A histidine sits on a strand of our target, beside a small loop of glycine, serine and lysine, offering a ring that can both stack and hydrogen bond. Neighboring strands and a stretch of helix complete the site. The target is a HicA family toxin from a type II toxin-antitoxin system of Euryarchaeota.

Here is its sequence: MKIRKIRSALNSKGFERTEGSKHEIYSMRVDGRVAVSTVLSRGSSRRETGKKLISKMAKQLQMSNQQFIDYIDCAYTFEEYYHFIKENYVHE

And here is the nanobody we start from: EVQLVESGGGLVQTGGSLRLSCTASGSISSFFFIGWYRQVPGTQYELVAGIFSGGLTYYEDSVKGRFTISRDNAKNTLYLQMNSLKPEDTGMYYCAGIRRRAPGMSWGQGTQVTVSS

Predicted complex (target, then binder):
């Protein structure tokens, strides 16, 4: 899975990105509060967007590896993920 | 609003160690993510290490195994233990983070780290 695809999906599917750093932090807000975030390096857009990066980002986003892949591929929707996070964030 | 104040920077020889501290004026637990950034002159800021609210840590590959991030919520302080320092670690180090209920990032004023050969 290419870094460009990950960045494109996060930018279009409910995440806000920090600016001015080689490392982007993507955050999703629920009810005005940051509920999840993930770190993505611009300099790591090389060929090794493999299992290690997917596992790191999925863990940060409270997703399984397959859920993360499906989110980027638009099979796991923003609506599904947002409702999951909202329910779990409120209980924490 | 929360103010962040860094300390512990200085001049050290290659292979040496430094410990950076970042004290928050309010509760450090108000940050969803807080970490250490560094700026190499003429370049963008680089995230070196960070801690998410649940305790999960992040390290940039070039510092993994040499740097250790930690926090003490009782003292409202974030730490960066830097071991086996190299000249390429030279830069201005900033404590910064994303607060749960406020937009944007909160930044400290920075502390200089200089590693001589």
């Amino acid at each position: 899975m290419k870094i460009r695809k990950i960045r494109s999906a996060l930018n279009s599917k409910g995440f806000e990105r920090t600016e001015g750093s080689k490392h982007e932090i993507y955050s999703m807000r629920v009810d005005g509060r940051v509920a999840v975030s993930t770190v993505l390096s611009r300099g790591s857009s090389r060929r090794e967007t493999g299992k290690k990066l997917i596992s790191k980002m999925a863990k940060q986003l409270q997703m399984s590896n397959q859920q993360f892949i499906d989110y980027i591929d638009c099979a796991y929707t923003f609506e599904e993920y947002y409702h999951f996070i909202k329910e779990n964030y409120v209980h924490e | 609003e929360v103010q962040l104040v860094e300390s512990g920077g200085g001049l050290v020889q290659t292979g040496g160690s430094l410990r950076l501290s970042c004290t928050a004026s309010g509760s450090i637990s108000s940050f969803f993510f807080i970490g250490w950034y560094r700026q190499v002159p003429g370049t963008q800021y680089e995230l070196v290490a960070g801690i998410f609210s649940g305790g999960l840590t992040y390290y940039e590959d070039s510092v993994k195994g040499r740097f250790t991030i930690s926090r003490d919520n009782a003292k409202n302080t974030l730490y960066l233990q830097m071991n086996s320092l190299k000249p390429e670690d030279t830069g201005m180090y900033y404590c910064a983070g994303i607060r749960r209920r406020a937009p944007g990032m909160s930044w400290g004023q920075g502390t200089q780290v200089t590693v001589s050969s």

We number residues sequentially along each chain, without an antibody scheme. Every structure we discuss, and every verdict on binding, comes from computational prediction and not from measurement.

In the starting model, the binder's CDR1 lies along the target's strand from Val34 to Ser37. CDR2 reaches the helix at Lys59 and Gln60, CDR3 meets Arg29, Arg33 and Val34, and the framework touches Ser21, Lys22 and that histidine, His23. Every replacement is made in the binder, and each step is compared with the incumbent, the best design so far.

## Step 1: Phe52Met

We begin in CDR2 with Phe52Met, which is computed to be unfavorable. The phenylalanine rests against the target's Ser37 and Gln60, while methionine yields no reliable binding pose. A flexible chain may be a poor substitute for a flat ring here. We keep the starting design.

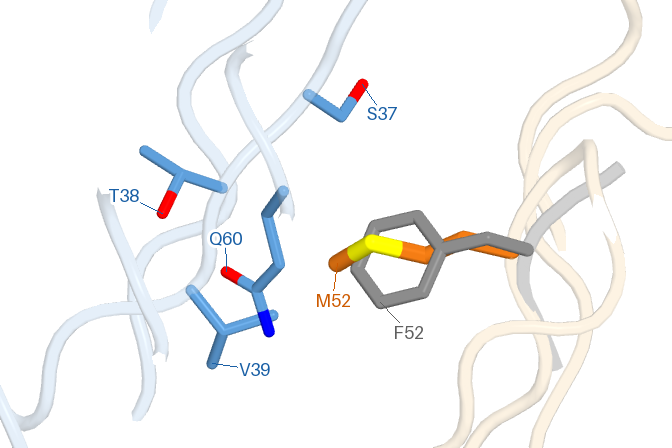
Phe52Met near Ser37, Thr38, Val39 and Gln60, with the old side chain in gray, the new one in orange and target residues in blue. Each close-up shows one of several predicted models, with close polar atoms joined by dashes; the text goes by what most predictions agree on, which may be fewer bonds.

## Step 2: Pro103Leu

Pro103Leu, in CDR3, is computed to be strongly unfavorable. Proline only grazes the target's Arg29, yet with leucine the complex cannot be placed with confidence. So small a contact hardly explains the loss; perhaps proline's restricted backbone holds the loop in shape. Proline stays.

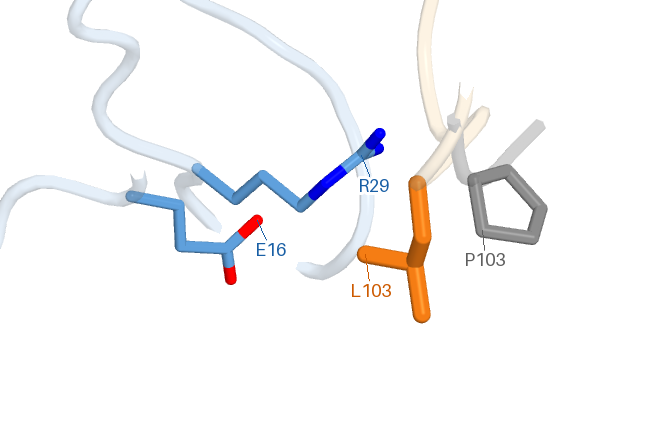
Pro103Leu, laid onto the earlier design's pose, near the target's Glu16 and Arg29.

## Step 3: Phe52Trp

Back in CDR2, Phe52Trp is computed to be favorable. Tryptophan keeps the contact with the target's Gln60, reaches Val39, and hydrogen bonds to Ser37, which phenylalanine merely touches. Its indole offers a broad face and an NH donor, a plausible match for this partly polar patch. Although the binder's Phe33 loses touch with Val39, and its Tyr58 stops leaning on His23, this becomes the incumbent.

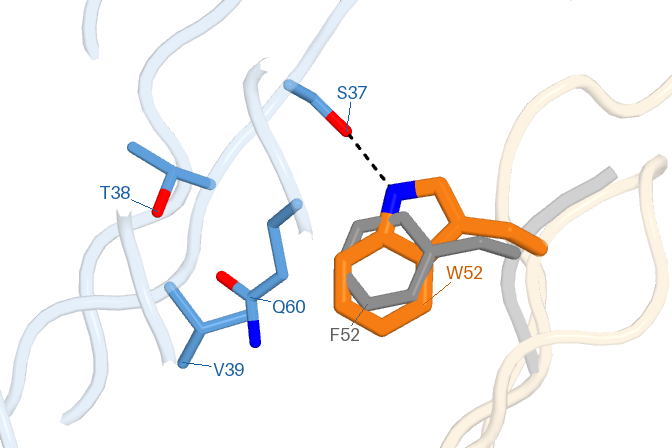
Phe52Trp with the target's Ser37, Thr38, Val39 and Gln60.

## Step 4: Phe32Gln

In CDR1, the replacement Phe32Gln is computed to be favorable. Phenylalanine lies over the target's Val34 through Ser37. Glutamine still covers Val34, Ala35 and Val36, and adds hydrogen bonds to Ser37 and the backbone of Ala35. Its amide seems to satisfy polar groups that a ring can only cover.

Elsewhere, the binder's Trp52 gains a bond to the Ser37 backbone, Phe33 regains Val39 and Ile98 reaches Val34, while Arg100 leaves the target's Glu92. We carry Gln32 forward.

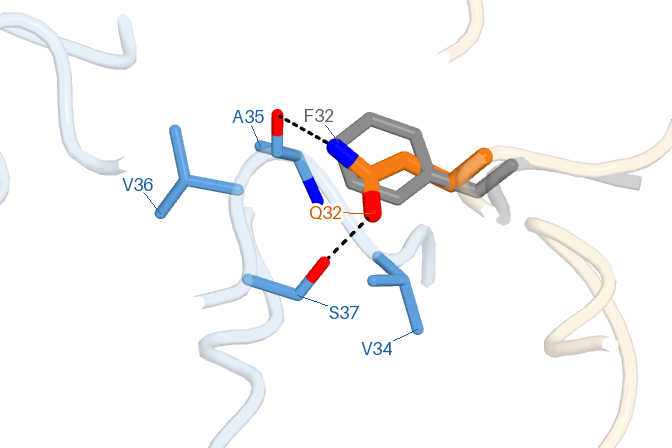
Phe32Gln along the target's Val34, Ala35, Val36 and Ser37.

## Step 5: Gln32Asn, Trp52Phe and Arg101Thr

Taken together, Gln32Asn, Trp52Phe and Arg101Thr are computed to be unfavorable. The shorter Asn32 still hydrogen bonds to the target strand, though it no longer nestles against Ala35. Phe52 touches Ser37 through Val39 and Gln60, but cannot make tryptophan's bonds to Ser37. Thr101 keeps contact with the target's Arg33 and removes a positive charge beside it. This step alone cannot apportion the blame, and none of the three is kept.

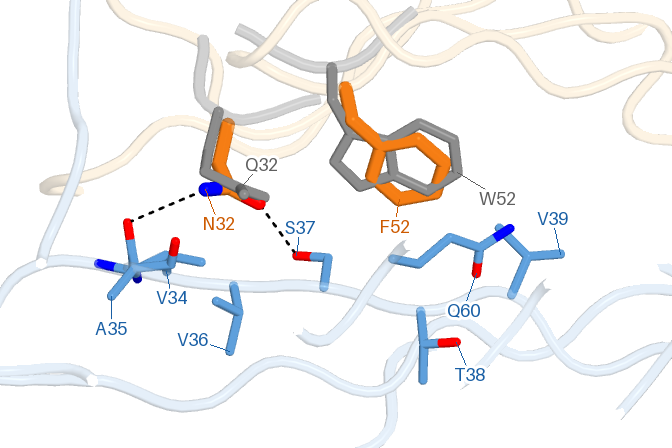
Gln32Asn and Trp52Phe beside the target's Val34 through Val39 and Gln60.

## Step 6: Phe33Leu, Arg99Asp and Arg101Tyr

The combination of Phe33Leu, Arg99Asp and Arg101Tyr is computed to be favorable. Leu33 retains the target's Ile25 and gives up Val39. Position 99 only brushes Val34, before and after. At 101, tyrosine lies against the target's Arg33 and hydrogen bonds to it, where arginine puts like charges together. The binder's Gln32 also gains a bond to the Ser37 backbone, and Arg100 adds contacts with Arg33 and Val34.

Less positive charge near the target's arginines may help, but we cannot credit any single replacement. All three enter the incumbent.

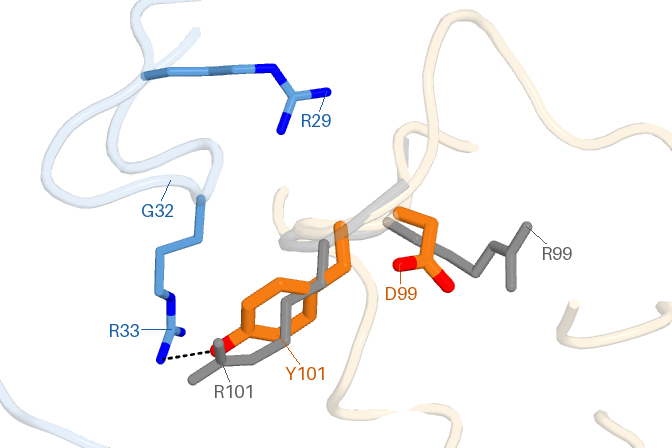
Arg101Tyr and Arg99Asp near the target's Arg29, Gly32 and Arg33.

## Step 7: Arg100Asp

For Arg100Asp, in CDR3, the change is computed to be strongly unfavorable. Arginine lies against the target's Arg33 despite their like charges, and bonds to the Val34 backbone through both side chain and main chain. Aspartate keeps the main-chain bonds, forms a salt bridge with Arg33 and bonds to the target's His91, but loses the side-chain bond to Val34.

The pose also shifts, costing framework contacts with the target's Ser21, Lys22 and His23. A local charge pair apparently cannot make up for that disturbance, and Arg100 remains.

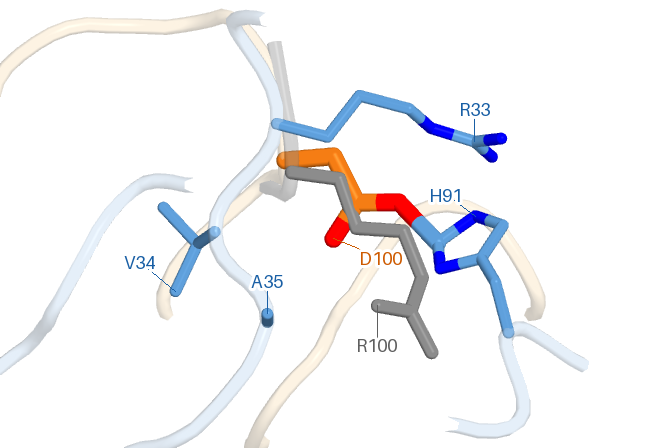
Arg100Asp with the target's Arg33, Val34, Ala35 and His91.

## Step 8: Met105Ala

Further along CDR3, Met105Ala is computed to be unfavorable by a wide margin. Methionine covers the target's Thr18 and Ile25, and with alanine no dependable pose emerges. A methyl group is probably too short to reach this nonpolar surface. We retain methionine.

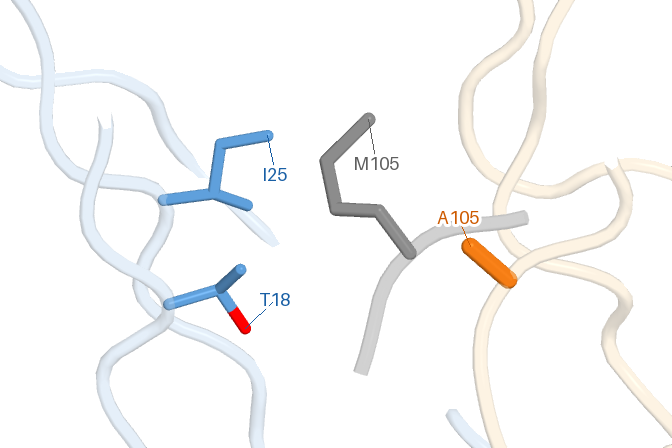
Met105Ala beside the target's Thr18 and Ile25.

## Step 9: Tyr101Leu

Tyr101Leu is computed to be neutral. Leucine still rests on the target's Arg33 but lacks tyrosine's hydrogen bond, which suggests that bond is dispensable. With no clear gain, the incumbent stands.

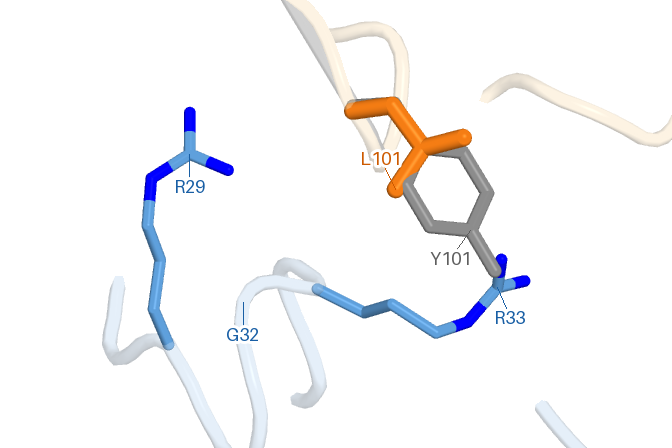
Tyr101Leu near the target's Arg29, Gly32 and Arg33.

## Step 10: Tyr101Ser

At the same position, Tyr101Ser is computed to make little difference. Serine preserves a hydrogen bond to the target's Arg33 and gives up the packing, so bulk seems optional too. Tyrosine stays.

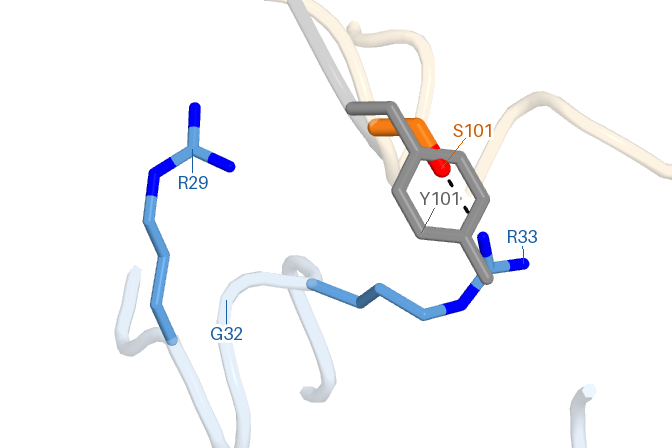
Tyr101Ser with the target's Arg29, Gly32 and Arg33.

## Step 11: Tyr101Trp

With Tyr101Trp, the outcome is computed to be essentially unchanged. The larger ring spreads over the target's Gly32 as well as Arg33, while the hydrogen bond goes. The extra surface brings no evident benefit, and we do not adopt it.

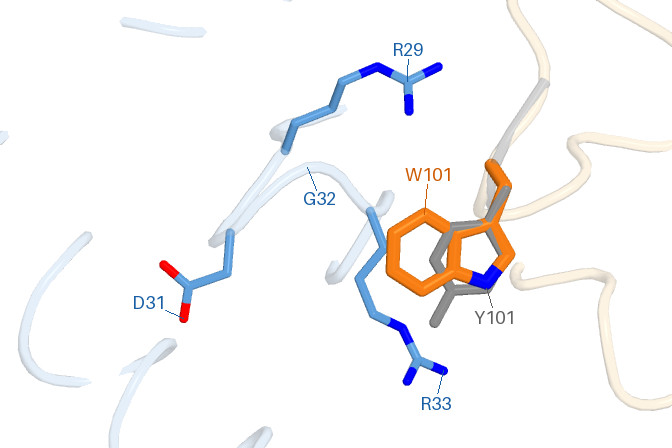
Tyr101Trp beside the target's Arg29, Asp31, Gly32 and Arg33.

## Step 12: Arg100Leu

The replacement Arg100Leu is computed to be unfavorable. Leucine removes the like-charge pairing and keeps both the contact with the target's Arg33 and the main-chain bonds to Arg29 and Val34. It cannot make arginine's side-chain bond to the Val34 backbone, and the binder's Gln32 loses its bond to the Ser37 backbone. New contacts from the binder's Tyr58 to His23 and Tyr101 to Arg29 do not compensate.

Both aspartate and leucine lack that side-chain bond, so arginine's long reach and donor groups may matter more than its charge costs. We keep it.

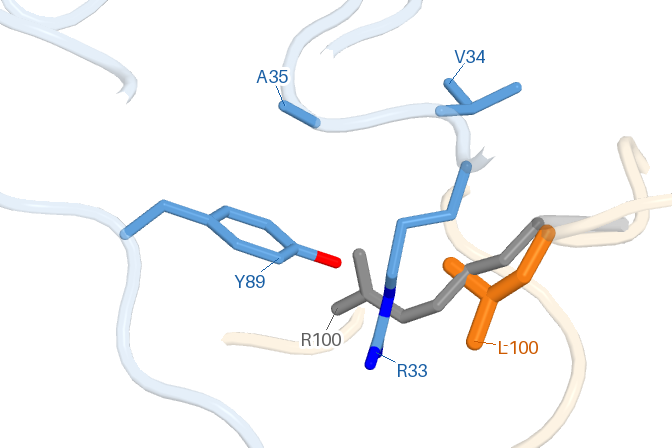
Arg100Leu with the target's Arg33, Val34, Ala35 and Tyr89.

## Step 13: Trp52Phe

On its own, Trp52Phe is computed to be unfavorable. Phenylalanine touches the target's Ser37 and Gln60, but loses Val39 and the hydrogen bonds to Ser37. The binder's Gln32 also loses its hold on Ala35 and the Ser37 backbone, so these two binder residues appear to support each other. This replacement may account for some of the loss in step 5. Tryptophan remains.

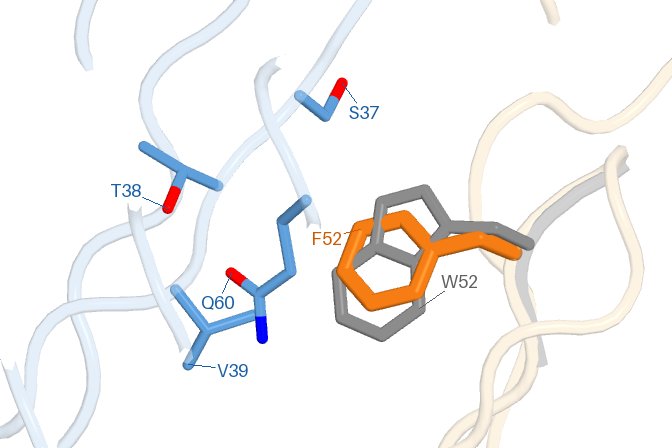
Trp52Phe against the target's Ser37, Thr38, Val39 and Gln60.

## Step 14: Tyr101Phe

Tyr101Phe is computed to be neither favorable nor unfavorable. Removing the hydroxyl ends the hydrogen bond to the target's Arg33, while the ring stays in contact. This position evidently accepts very different uncharged side chains, and the incumbent is unchanged.

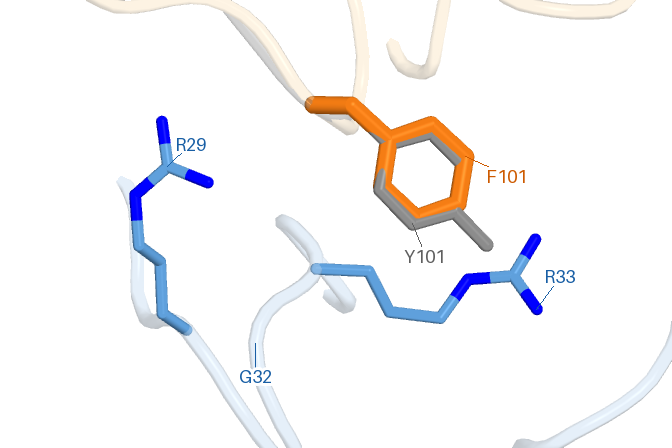
Tyr101Phe near the target's Arg29, Gly32 and Arg33.

## Step 15: Ile98Phe

In CDR3, Ile98Phe is computed to be strongly unfavorable. Isoleucine meets the target's Thr18, Ile25 and Val34. Phenylalanine touches these and also Ser27 and Ser37, and the binder's Pro103 gains a backbone bond to Arg29. However, the binder's Leu33 loses Ile25, and its Tyr37 and Tyr45 no longer rest on Ser21. The ring may wedge itself in at its neighbors' expense. Isoleucine stays.

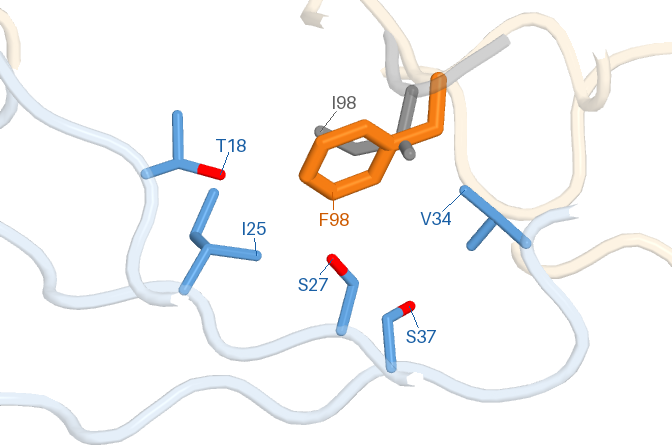
Ile98Phe among the target's Thr18, Ile25, Ser27, Val34 and Ser37.

## Step 16: Gln32Val

Returning to CDR1, we find that Gln32Val is computed to be heavily unfavorable. Valine touches the target's Val34 and Val36, but loses Ala35 and all of glutamine's hydrogen bonds. As with the original phenylalanine, nonpolar contact alone seems to serve this strand less well than an amide does. We keep glutamine.

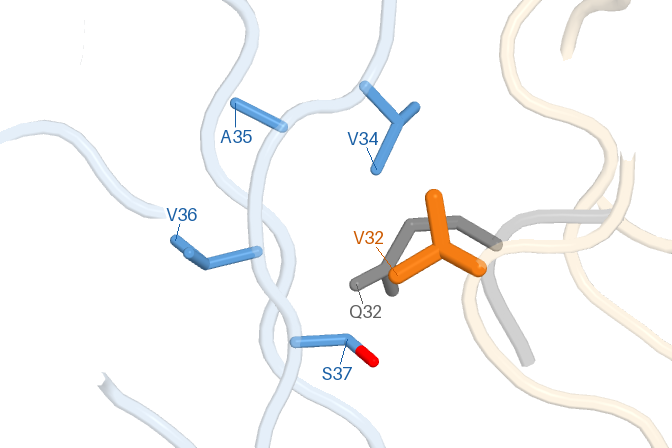
Gln32Val along the target's Val34, Ala35, Val36 and Ser37.

## Step 17: Tyr58Thr

Tyr58Thr, in CDR2, is computed to be about neutral. Tyrosine hydrogen bonds to the target's His23 and rests on Val39, whereas threonine makes no persistent contact. The binder's Glu60 loses its bond to His23 as well. The contacts do not explain why this costs so little. The incumbent keeps its tyrosine.

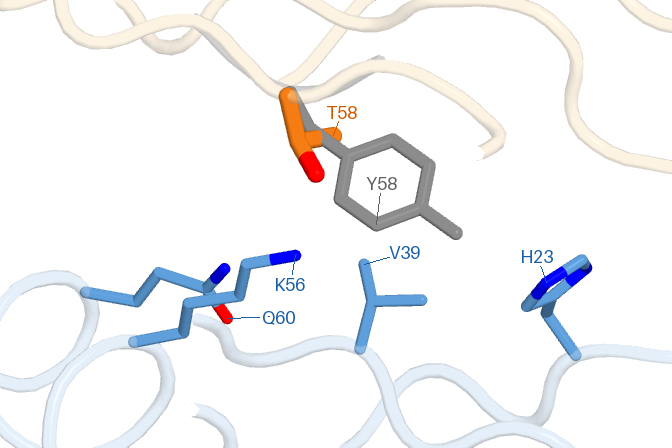
Tyr58Thr near the target's His23, Val39, Lys56 and Gln60.

## What the target asks for

The best design carries Phe32Gln, Phe33Leu, Phe52Trp, Arg99Asp and Arg101Tyr. It is computed to be far more favorable than the start, with a confidently predicted interface.

Its sequence is: EVQLVESGGGLVQTGGSLRLSCTASGSISSFQLIGWYRQVPGTQYELVAGIWSGGLTYYEDSVKGRFTISRDNAKNTLYLQMNSLKPEDTGMYYCAGIDRYAPGMSWGQGTQVTVSS

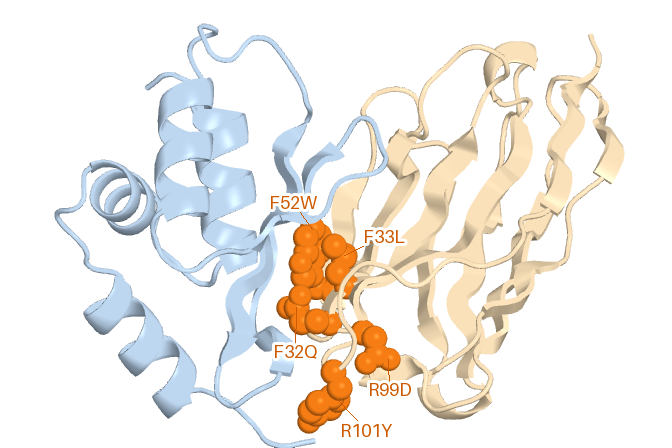
The final complex, with the target in pale blue, the binder in pale orange and side chains that differ from the start as orange spheres.

The predictions favor a binder that both covers and hydrogen bonds to the target's strand from Val34 to Val39. That means glutamine's amide at binder position 32, tryptophan's ring and donor at 52, converging with it on Ser37, and arginine at 100 reaching the Val34 backbone. Over the target's Thr18 and Ile25, they favor a compact aliphatic residue at 98 and a long nonpolar one at 105, with proline kept at 103 in the same loop.

Binder positions 101 and 58 look forgiving, and the separate contributions of Leu33 and Asp99 are unknown. The framework's contacts with the target's Ser21 through His23 seem worth preserving, though no step replaces those binder residues.

The predictions argue against purely nonpolar side chains at 32, methionine or phenylalanine at 52, an aromatic ring at 98, leucine at 103 and truncation at 105. They also argue against giving up Arg100, even for a salt bridge with the target's Arg33.